# Mutations in a minibinder against an IrrE N-terminal-like domain-containing protein

The target is an IrrE N-terminal-like domain-containing protein from unclassified Candidatus Omnitrophota.

Target sequence: MAIKNELIKIKAPQFWEEFARGYGISEVILIKGDGSYKSMIIGDIVVINLHYREVGGYRKILDVECYEEVITAKFLHELAHYIKKHYVQKMKQGKIITLEDVCERTLEEILADPCEREAWDFVLEFKHEKPELFQALVESLKACLH

Starting binder sequence: SYEKRMEMIEDIRDIALVVNATGDNELYRLAVELAEANKKGDYKEMKKIMKEIEKYIDEIKDKIDKDYVKELKKLVKKLKKAVQ

Backbone model:
Amino acid sequence: MAIKNELIKIKAPQFWEEFARGYGISEVILIKGDGSYKSMIIGDIVVINLHYREVGGYRKILDVECYEEVITAKFLHELAHYIKKHYVQKMKQGKIITLEDVCERTLEEILADPCEREAWDFVLEFKHEKPELFQALVESLKACLH
Amino acid sequence: SYEKRMEMIEDIRDIALVVNATGDNELYRLAVELAEANKKGDYKEMKKIMKEIEKYIDEIKDKIDKDYVKELKKLVKKLKKAVQ
């Protein structure tokens, strides 16, 4: 069972791919597996694990309620790490880059990591400043998964 | 070419998914560097990073699932052939 054979790759919505390509992302991948797989940014590839129920401590602040809103927030969160060059910053500082499910962190844990704060604040700002675009991303995900 | 780079993106994606499954942070760092080098078209750097990945896999092979070791070595070999 290499990748456990239970991993199912799902094509991301075309709108998500076009949106992310505008920032230089080469591929957006949705995965459906058990909780051992993580949402992540790897170079210019975004991987979003559909198997999750919360966005950690930022859920109340973001006011996201339905499943597709939560997953869209995760997508924007990972994209924010790319846009903000958080991975590059951590490498220059010699800091450890860890694989961690972004939705498992408490608010306290998020506030302790400036990169995570910036990434979630990006999502909050995006939703506040561009609510129609946020909703369009949500709707394209609903259509893709439905 | 564009088509060749797109094929290499798929290979890098598969490497990333196996790395994700291992949970190993150093492999993750190396996979990210590999993807960055590919985006730049820096094939010399890609070859260097793939050698580092192979070396590191050998250092940790007793700490991770043997099936992931085998699959990761296979994927890296495939990508090395594509980079050529």

All structures and binding changes described here are computed predictions, not laboratory measurements.

Round 1. V18M+N20Y+A21V+N25I alters the binder's first two helices. Val18 rests against target Ile3 and Ala21 against target Tyr37. Asn20 and Asn25 hydrogen-bond to the target backbone at Lys38 and Leu99, respectively. The predicted consequence is that binding worsens, and the starting design remains the running best. The variant has no reliable placement on the target. Losing both asparagine hydrogen bonds may matter, but the four effects cannot be separated.

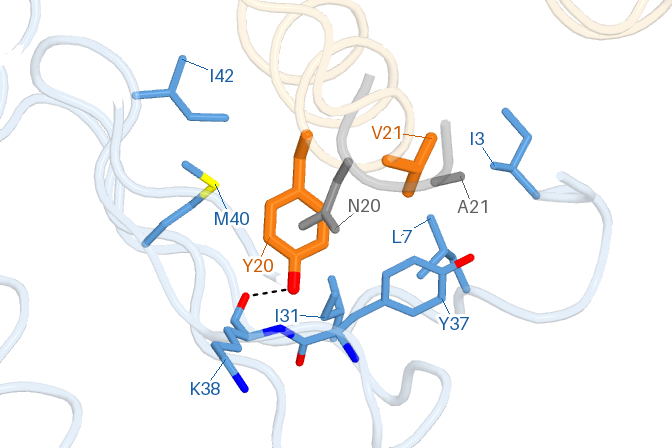
N20Y and A21V near target Tyr37, Lys38 and Met40, with old side chains in gray, new ones in orange and target residues in blue. Throughout, dashed lines are the polar contacts of just the one model drawn; the description keeps to bonds found in a majority of the models.

Round 2. L17V shortens a leucine in binder helix 1 that lies against target Lys9, on a strand. Modelled against the target, the variant loses affinity and is set aside. No dependable complex emerges. Valine may be too short to reach the aliphatic part of the lysine, and it is also less suited to a helix.

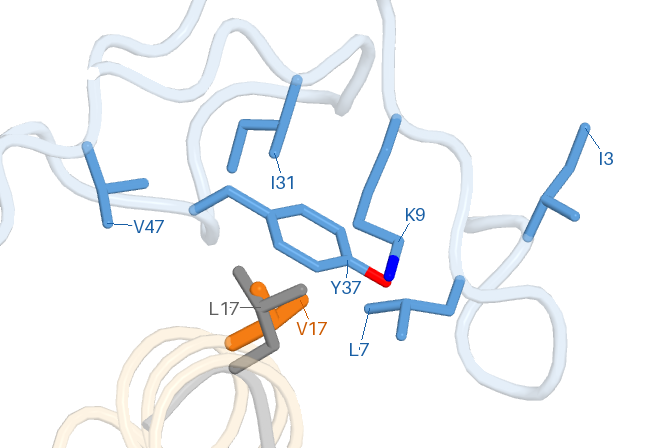
L17V with target Leu7, Lys9 and Val47.

Round 3. V18T+D24Y+A35S+E71K changes binder Val18 and Ala35, which contact target Ile3 and Ile42, respectively. Binder Asp24, in a loop, grazes target Leu99, while Glu71 has no consistent partner. The combination is predicted to impair binding and is dropped. Its position on the target is uncertain, though placing hydroxyl groups beside two isoleucines is a plausible cost.

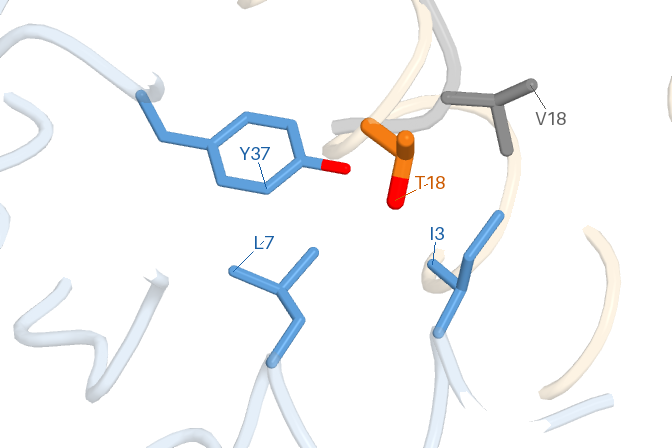
V18T with target Ile3, Leu7 and Tyr37.

Round 4. A16G+N20F+V32Q+E33Q replaces binder Ala16 and Val32, both against target Ile42, along with the hydrogen-bonding Asn20 and Glu33, which meets target Met91. With these mutations, predicted affinity falls and the running best is unchanged. The new contacts cannot be established. Glycine and glutamine would both offer Ile42 less nonpolar surface, which may contribute.

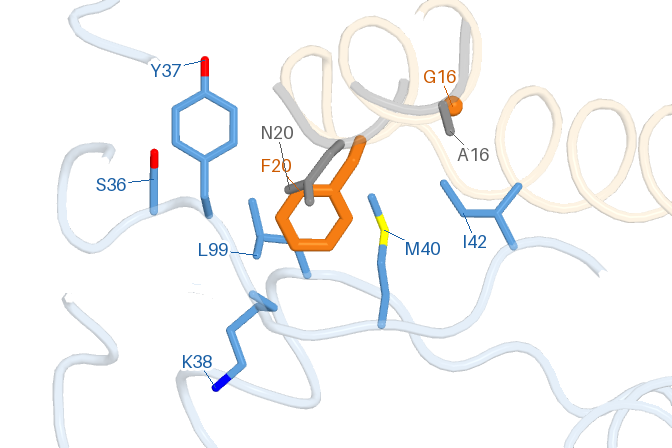
N20F and A16G with target Tyr37, Lys38, Met40 and Ile42.

Round 5. E10N+N20Q+V32L+I60V combines two binder positions lacking steady target contacts, Glu10 and Ile60, with Asn20 at the target's Lys38 backbone and Val32 on target Ile42. The prediction flags a loss of affinity, so nothing is kept. No trustworthy binding mode is found. Glutamine retains the amide but extends it by one carbon, possibly spoiling the hydrogen bond, although any of the four mutations could be responsible.

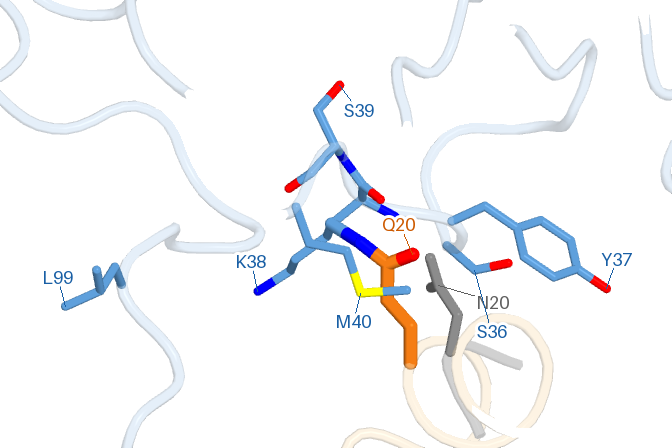
N20Q with target Tyr37, Lys38 and Met40.

Round 6. L17Q puts a polar amide where binder Leu17 meets target Lys9. The computed call is that binding is down, and leucine stays. The variant does not settle convincingly on the target. Nonpolar target residues such as Leu7 and Val47 lie nearby, so glutamine may give up water without finding enough polar partners in return.

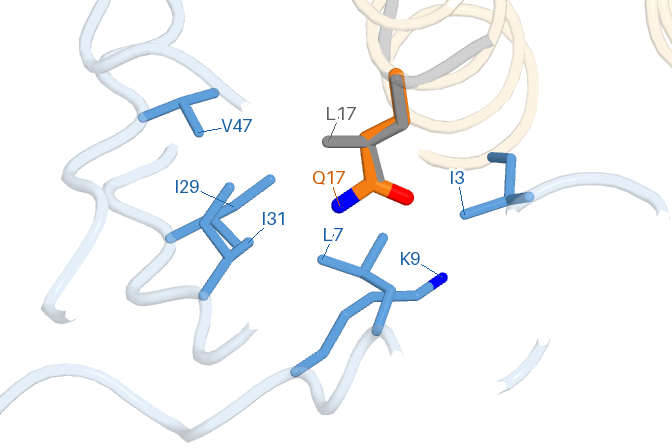
L17Q, overlaid on the earlier design's pose, with target Leu7, Lys9 and Val47.

Round 7. K39E reverses the charge of binder Lys39, which hydrogen-bonds from helix 2 to target Tyr82. The expected consequence is weaker binding, and the mutation is discarded. No reliable geometry is available for the glutamate. Target Asp44 is close by, so a reasonable inference is that this acidic neighbourhood suits a positive side chain better than a negative one.

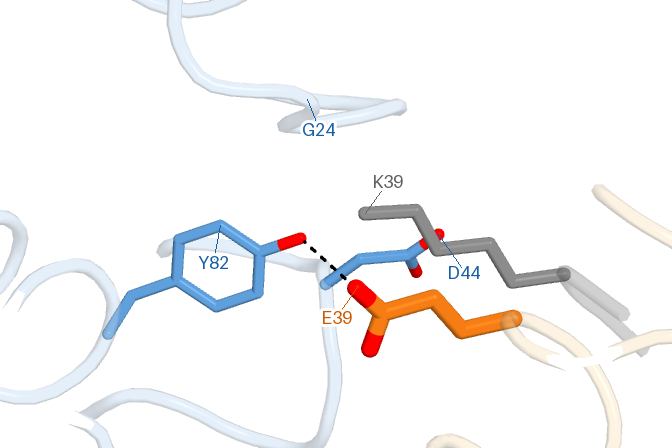
K39E with target Gly24, Asp44 and Tyr82.

Round 8. L17M+V32S+E33K+Y68P replaces binder residues that touch target Lys9, Ile42, Met91 and Ile3, respectively. Set against the target, this variant shows a predicted loss in affinity and is not retained. Its bound arrangement is unresolved. Proline could distort binder helix 4 and serine removes nonpolar surface, so the result says little about methionine at position 17.

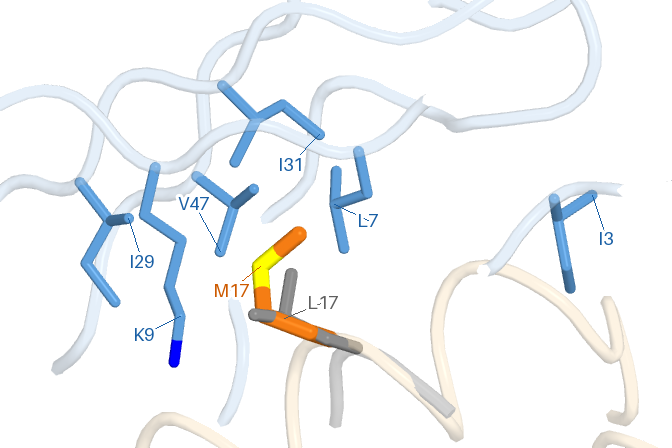
L17M with target Leu7, Lys9 and Val47.

Round 9. D14F+A16G+E36V+Y68W removes the salt bridge from binder Asp14 to target Lys9. It also changes binder Ala16 on target Ile42, Glu36 at the edge of target Gly43, and Tyr68 on target Ile3. The set is predicted to weaken binding and is dropped. No credible complex is obtained. The missing charge pair and a helix-loosening glycine are both candidate causes.

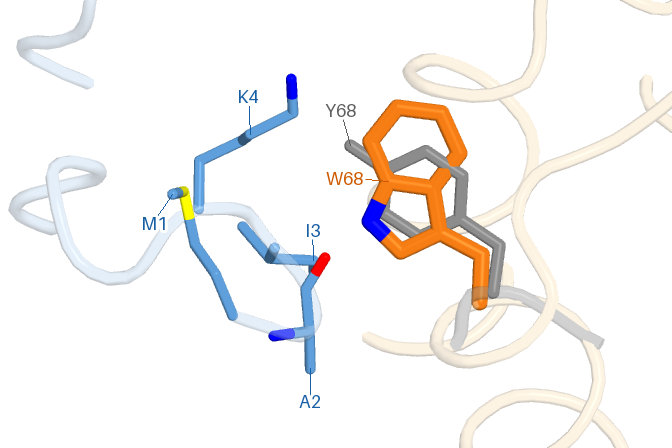
Y68W, overlaid on the earlier design's pose, with target Met1, Ala2, Ile3 and Lys4.

Round 10. D14S+N20I+V32D+Y68G alters the binder's salt bridge to target Lys9, its hydrogen bond to target Lys38, and its contacts with target Ile42 and Ile3. With this combination, modelled affinity falls, leaving the starting design as the running best. The binder's placement is uncertain. Both polar interactions are probably forfeited, and aspartate would bring a charge against Ile42, but no single cause is isolated.

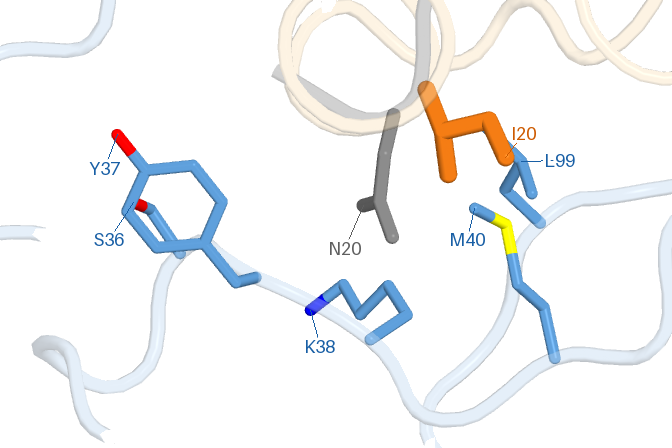
N20I, overlaid on the earlier design's pose, with target Tyr37, Lys38 and Met40.

Round 11. V32F substitutes an aromatic ring for binder Val32, in helix 2, whose only target contact is Ile42. The prediction signals a large gain in affinity, and the variant becomes the running best. Phe32 keeps Ile42 and adds target Ile41, Gly43, Tyr87, Val88, Met91 and Ile97, while binder Arg29 gains a contact with Met91. The ring appears to fill a hydrophobic pocket between the target's strand, helix and loop that valine cannot span. Leucine brought no predicted gain here in round 5, though other mutations accompanied it.

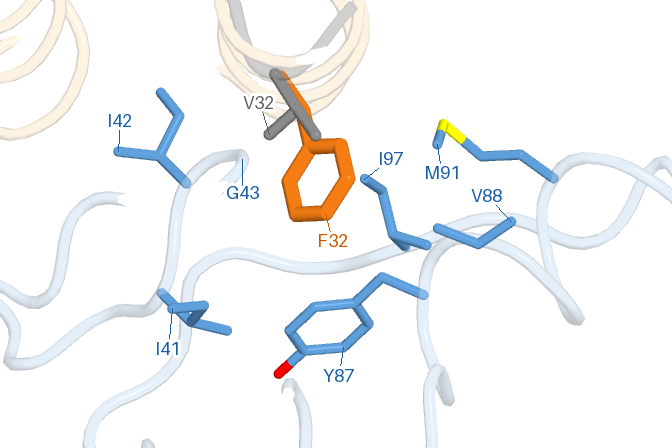
V32F with target Ile41, Ile42, Gly43, Tyr87, Val88, Met91 and Ile97.

Round 12. I9M+L17I+N25L+E71K is made on the Phe32 design. Binder Ile9 touches target Glu27, Leu17 touches target Lys9 and Val47, and Asn25 lies on target Thr98 while bonding to the Leu99 backbone. Binder Glu71 has no regular partner. Here the computed verdict is that binding is sharply down, and the set is rejected. No reliable pose remains. Leucine cannot reproduce the asparagine's side-chain hydrogen bonding, and isoleucine reshapes position 17, either of which may contribute.

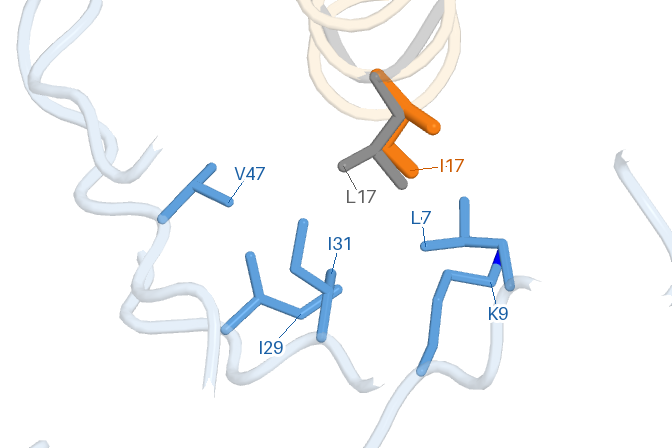
L17I, overlaid on the earlier design's pose, with target Leu7, Lys9 and Val47.

Round 13. L17V returns, now alongside Phe32, with binder Leu17 contacting target Lys9 and Val47. The predicted effect is that binding worsens, so leucine is retained. This time the contacts can be read: Val17 touches target Leu7 but loses both earlier partners. Together with the glutamine result, this suggests that the site needs leucine's reach as well as its nonpolar character.

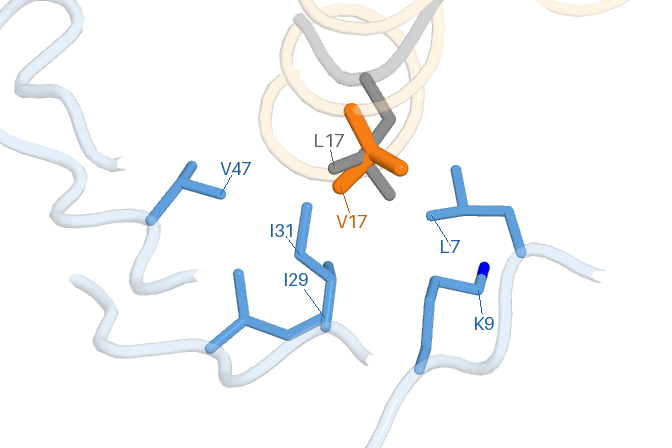
L17V with target Leu7, Lys9, Ile29, Ile31 and Val47.

Round 14. Y28H changes binder Tyr28, in helix 2, which lies among target Met40, Ile42, Ile97, Thr98 and Leu99 and hydrogen-bonds to the Ile41 backbone. Modelled with the target, the variant shows a large loss in affinity and is discarded. It cannot be placed with confidence. Histidine is shorter and more polar, and probably can neither fill this hydrophobic space nor reach the backbone as the tyrosine hydroxyl does.

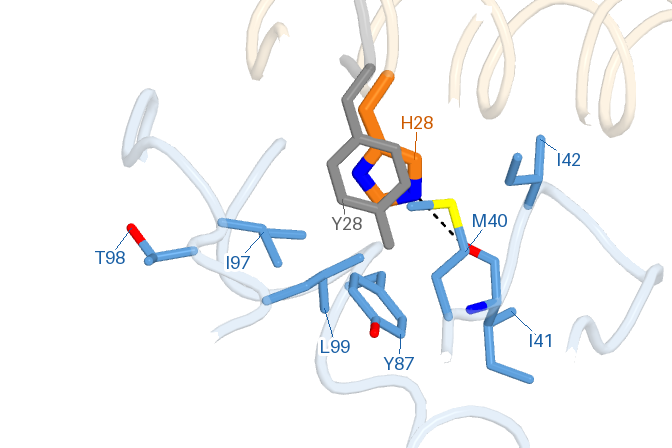
Y28H with target Met40, Ile41, Ile42, Ile97, Thr98 and Leu99.

Round 15. A21G+G23L+A31V+D65V changes binder Ala21 on target Tyr37 and Ala31 on target Ile42. In the binder's loops, Gly23 brushes target Leu99 and Asp65 makes no lasting contact. These mutations are predicted to impair binding severely, and none is carried forward. With no dependable structure, the cause stays open. Valine might crowd Ile42, or replacing the glycine might strain the turn between the first two helices.

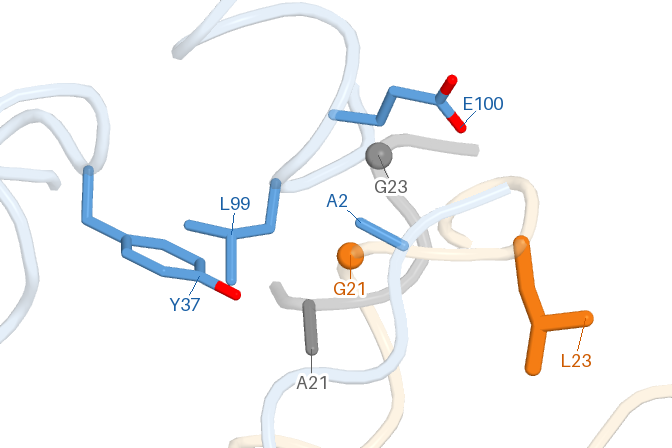
A21G and G23L with target Ala2, Tyr37, Leu99 and Glu100.

Round 16. I12L+A35V+E36M+V69A changes binder Ile12 on target Ile45, Ala35 at the fringe of target Ile42 and Gly43, and Glu36 on Gly43. Binder Val69 has no steady target contact. With these mutations, predicted affinity rises greatly, and all four join the running best. Val35 now sits against Ile42, Gly43 and Ile45, and Met36 keeps the Gly43 contact without a charge. Leu12 only skims Ile45, and Ala69 still has no regular partner. Fuller nonpolar coverage of this target turn is a likely explanation, although no mutation can be credited individually.

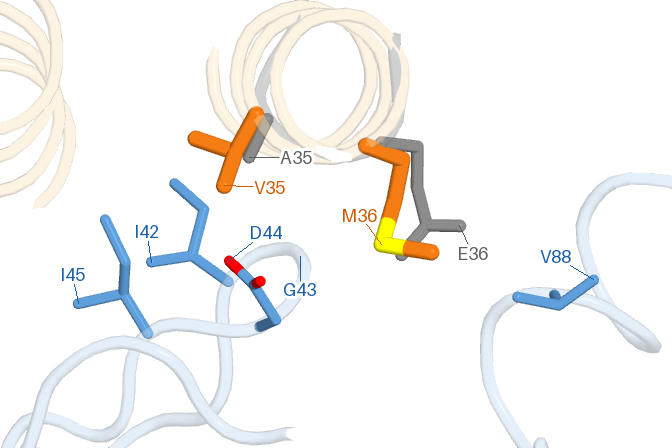
A35V and E36M with target Ile42, Gly43, Asp44, Ile45 and Val88.

Round 17. R13K exchanges one positive residue for another in binder helix 1, where Arg13 lies against target Glu27 and Ile29 and forms a salt bridge with Glu27. The prediction indicates a gain in affinity, and the mutation is kept. Lys13 preserves the same partners and the salt bridge, while binder Asn20 loses its contact with target Tyr37. These contacts do not explain the improvement.

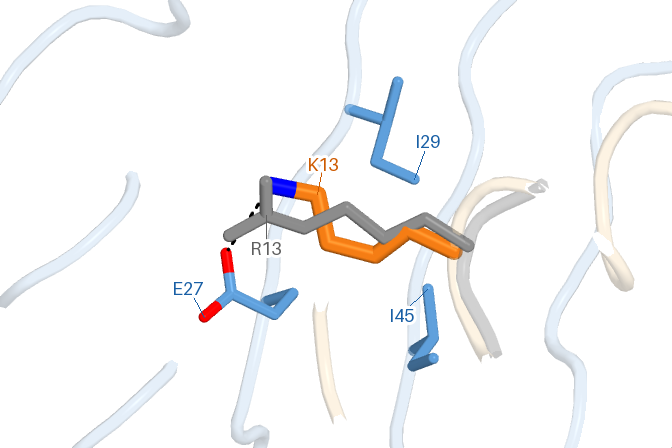
R13K with target Glu27, Ile29 and Ile45.

The best design overall carries I12L+R13K+V32F+A35V+E36M+V69A. It is predicted to bind far better than the starting design, and its interface is modelled with confidence.

Final binder sequence: SYEKRMEMIEDLKDIALVVNATGDNELYRLAFELVMANKKGDYKEMKKIMKEIEKYIDEIKDKIDKDYAKELKKLVKKLKKAVQ

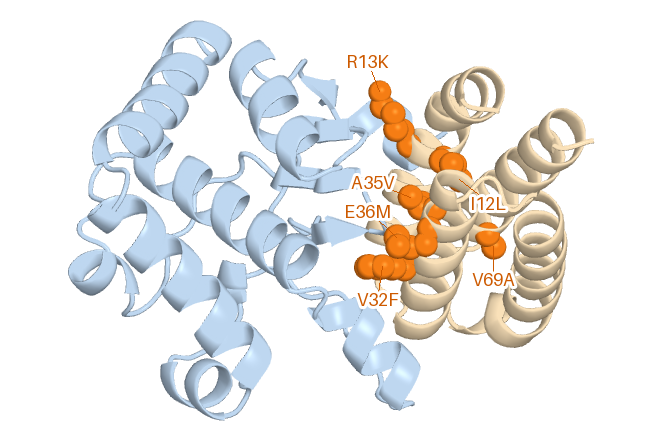
The final complex, with the target in pale blue, the binder in pale orange and side chains that differ from the start as orange spheres.

The predictions favor a binder that surrounds target Ile42 with nonpolar side chains and fills the adjoining pocket at target Tyr87, Met91 and Ile97. Binder positions 28 and 32 have the strongest support: tyrosine at 28, for its ring and its hydrogen bond to the target's Ile41 backbone, and phenylalanine at 32 for the pocket. Binder position 17 favors leucine against target Leu7, Lys9 and Val47. Valine at 35 and methionine at 36 suit the target turn around Gly43, though they are supported only as part of a group.

Around this core, the models favor complementary charges, with binder Lys13 paired to target Glu27 and binder Lys39 to target Asp44. The best design also retains binder Asp14 against target Lys9, the backbone hydrogen bonds of binder Asn20 and Asn25, small alanines at 16, 21 and 31, and Tyr68 on target Ile3. Every variant altering these is predicted to bind worse, but each carries other mutations too. The clearest things to avoid, according to the predictions, are histidine at 28, a shorter or polar residue at 17, and a negative charge at 39.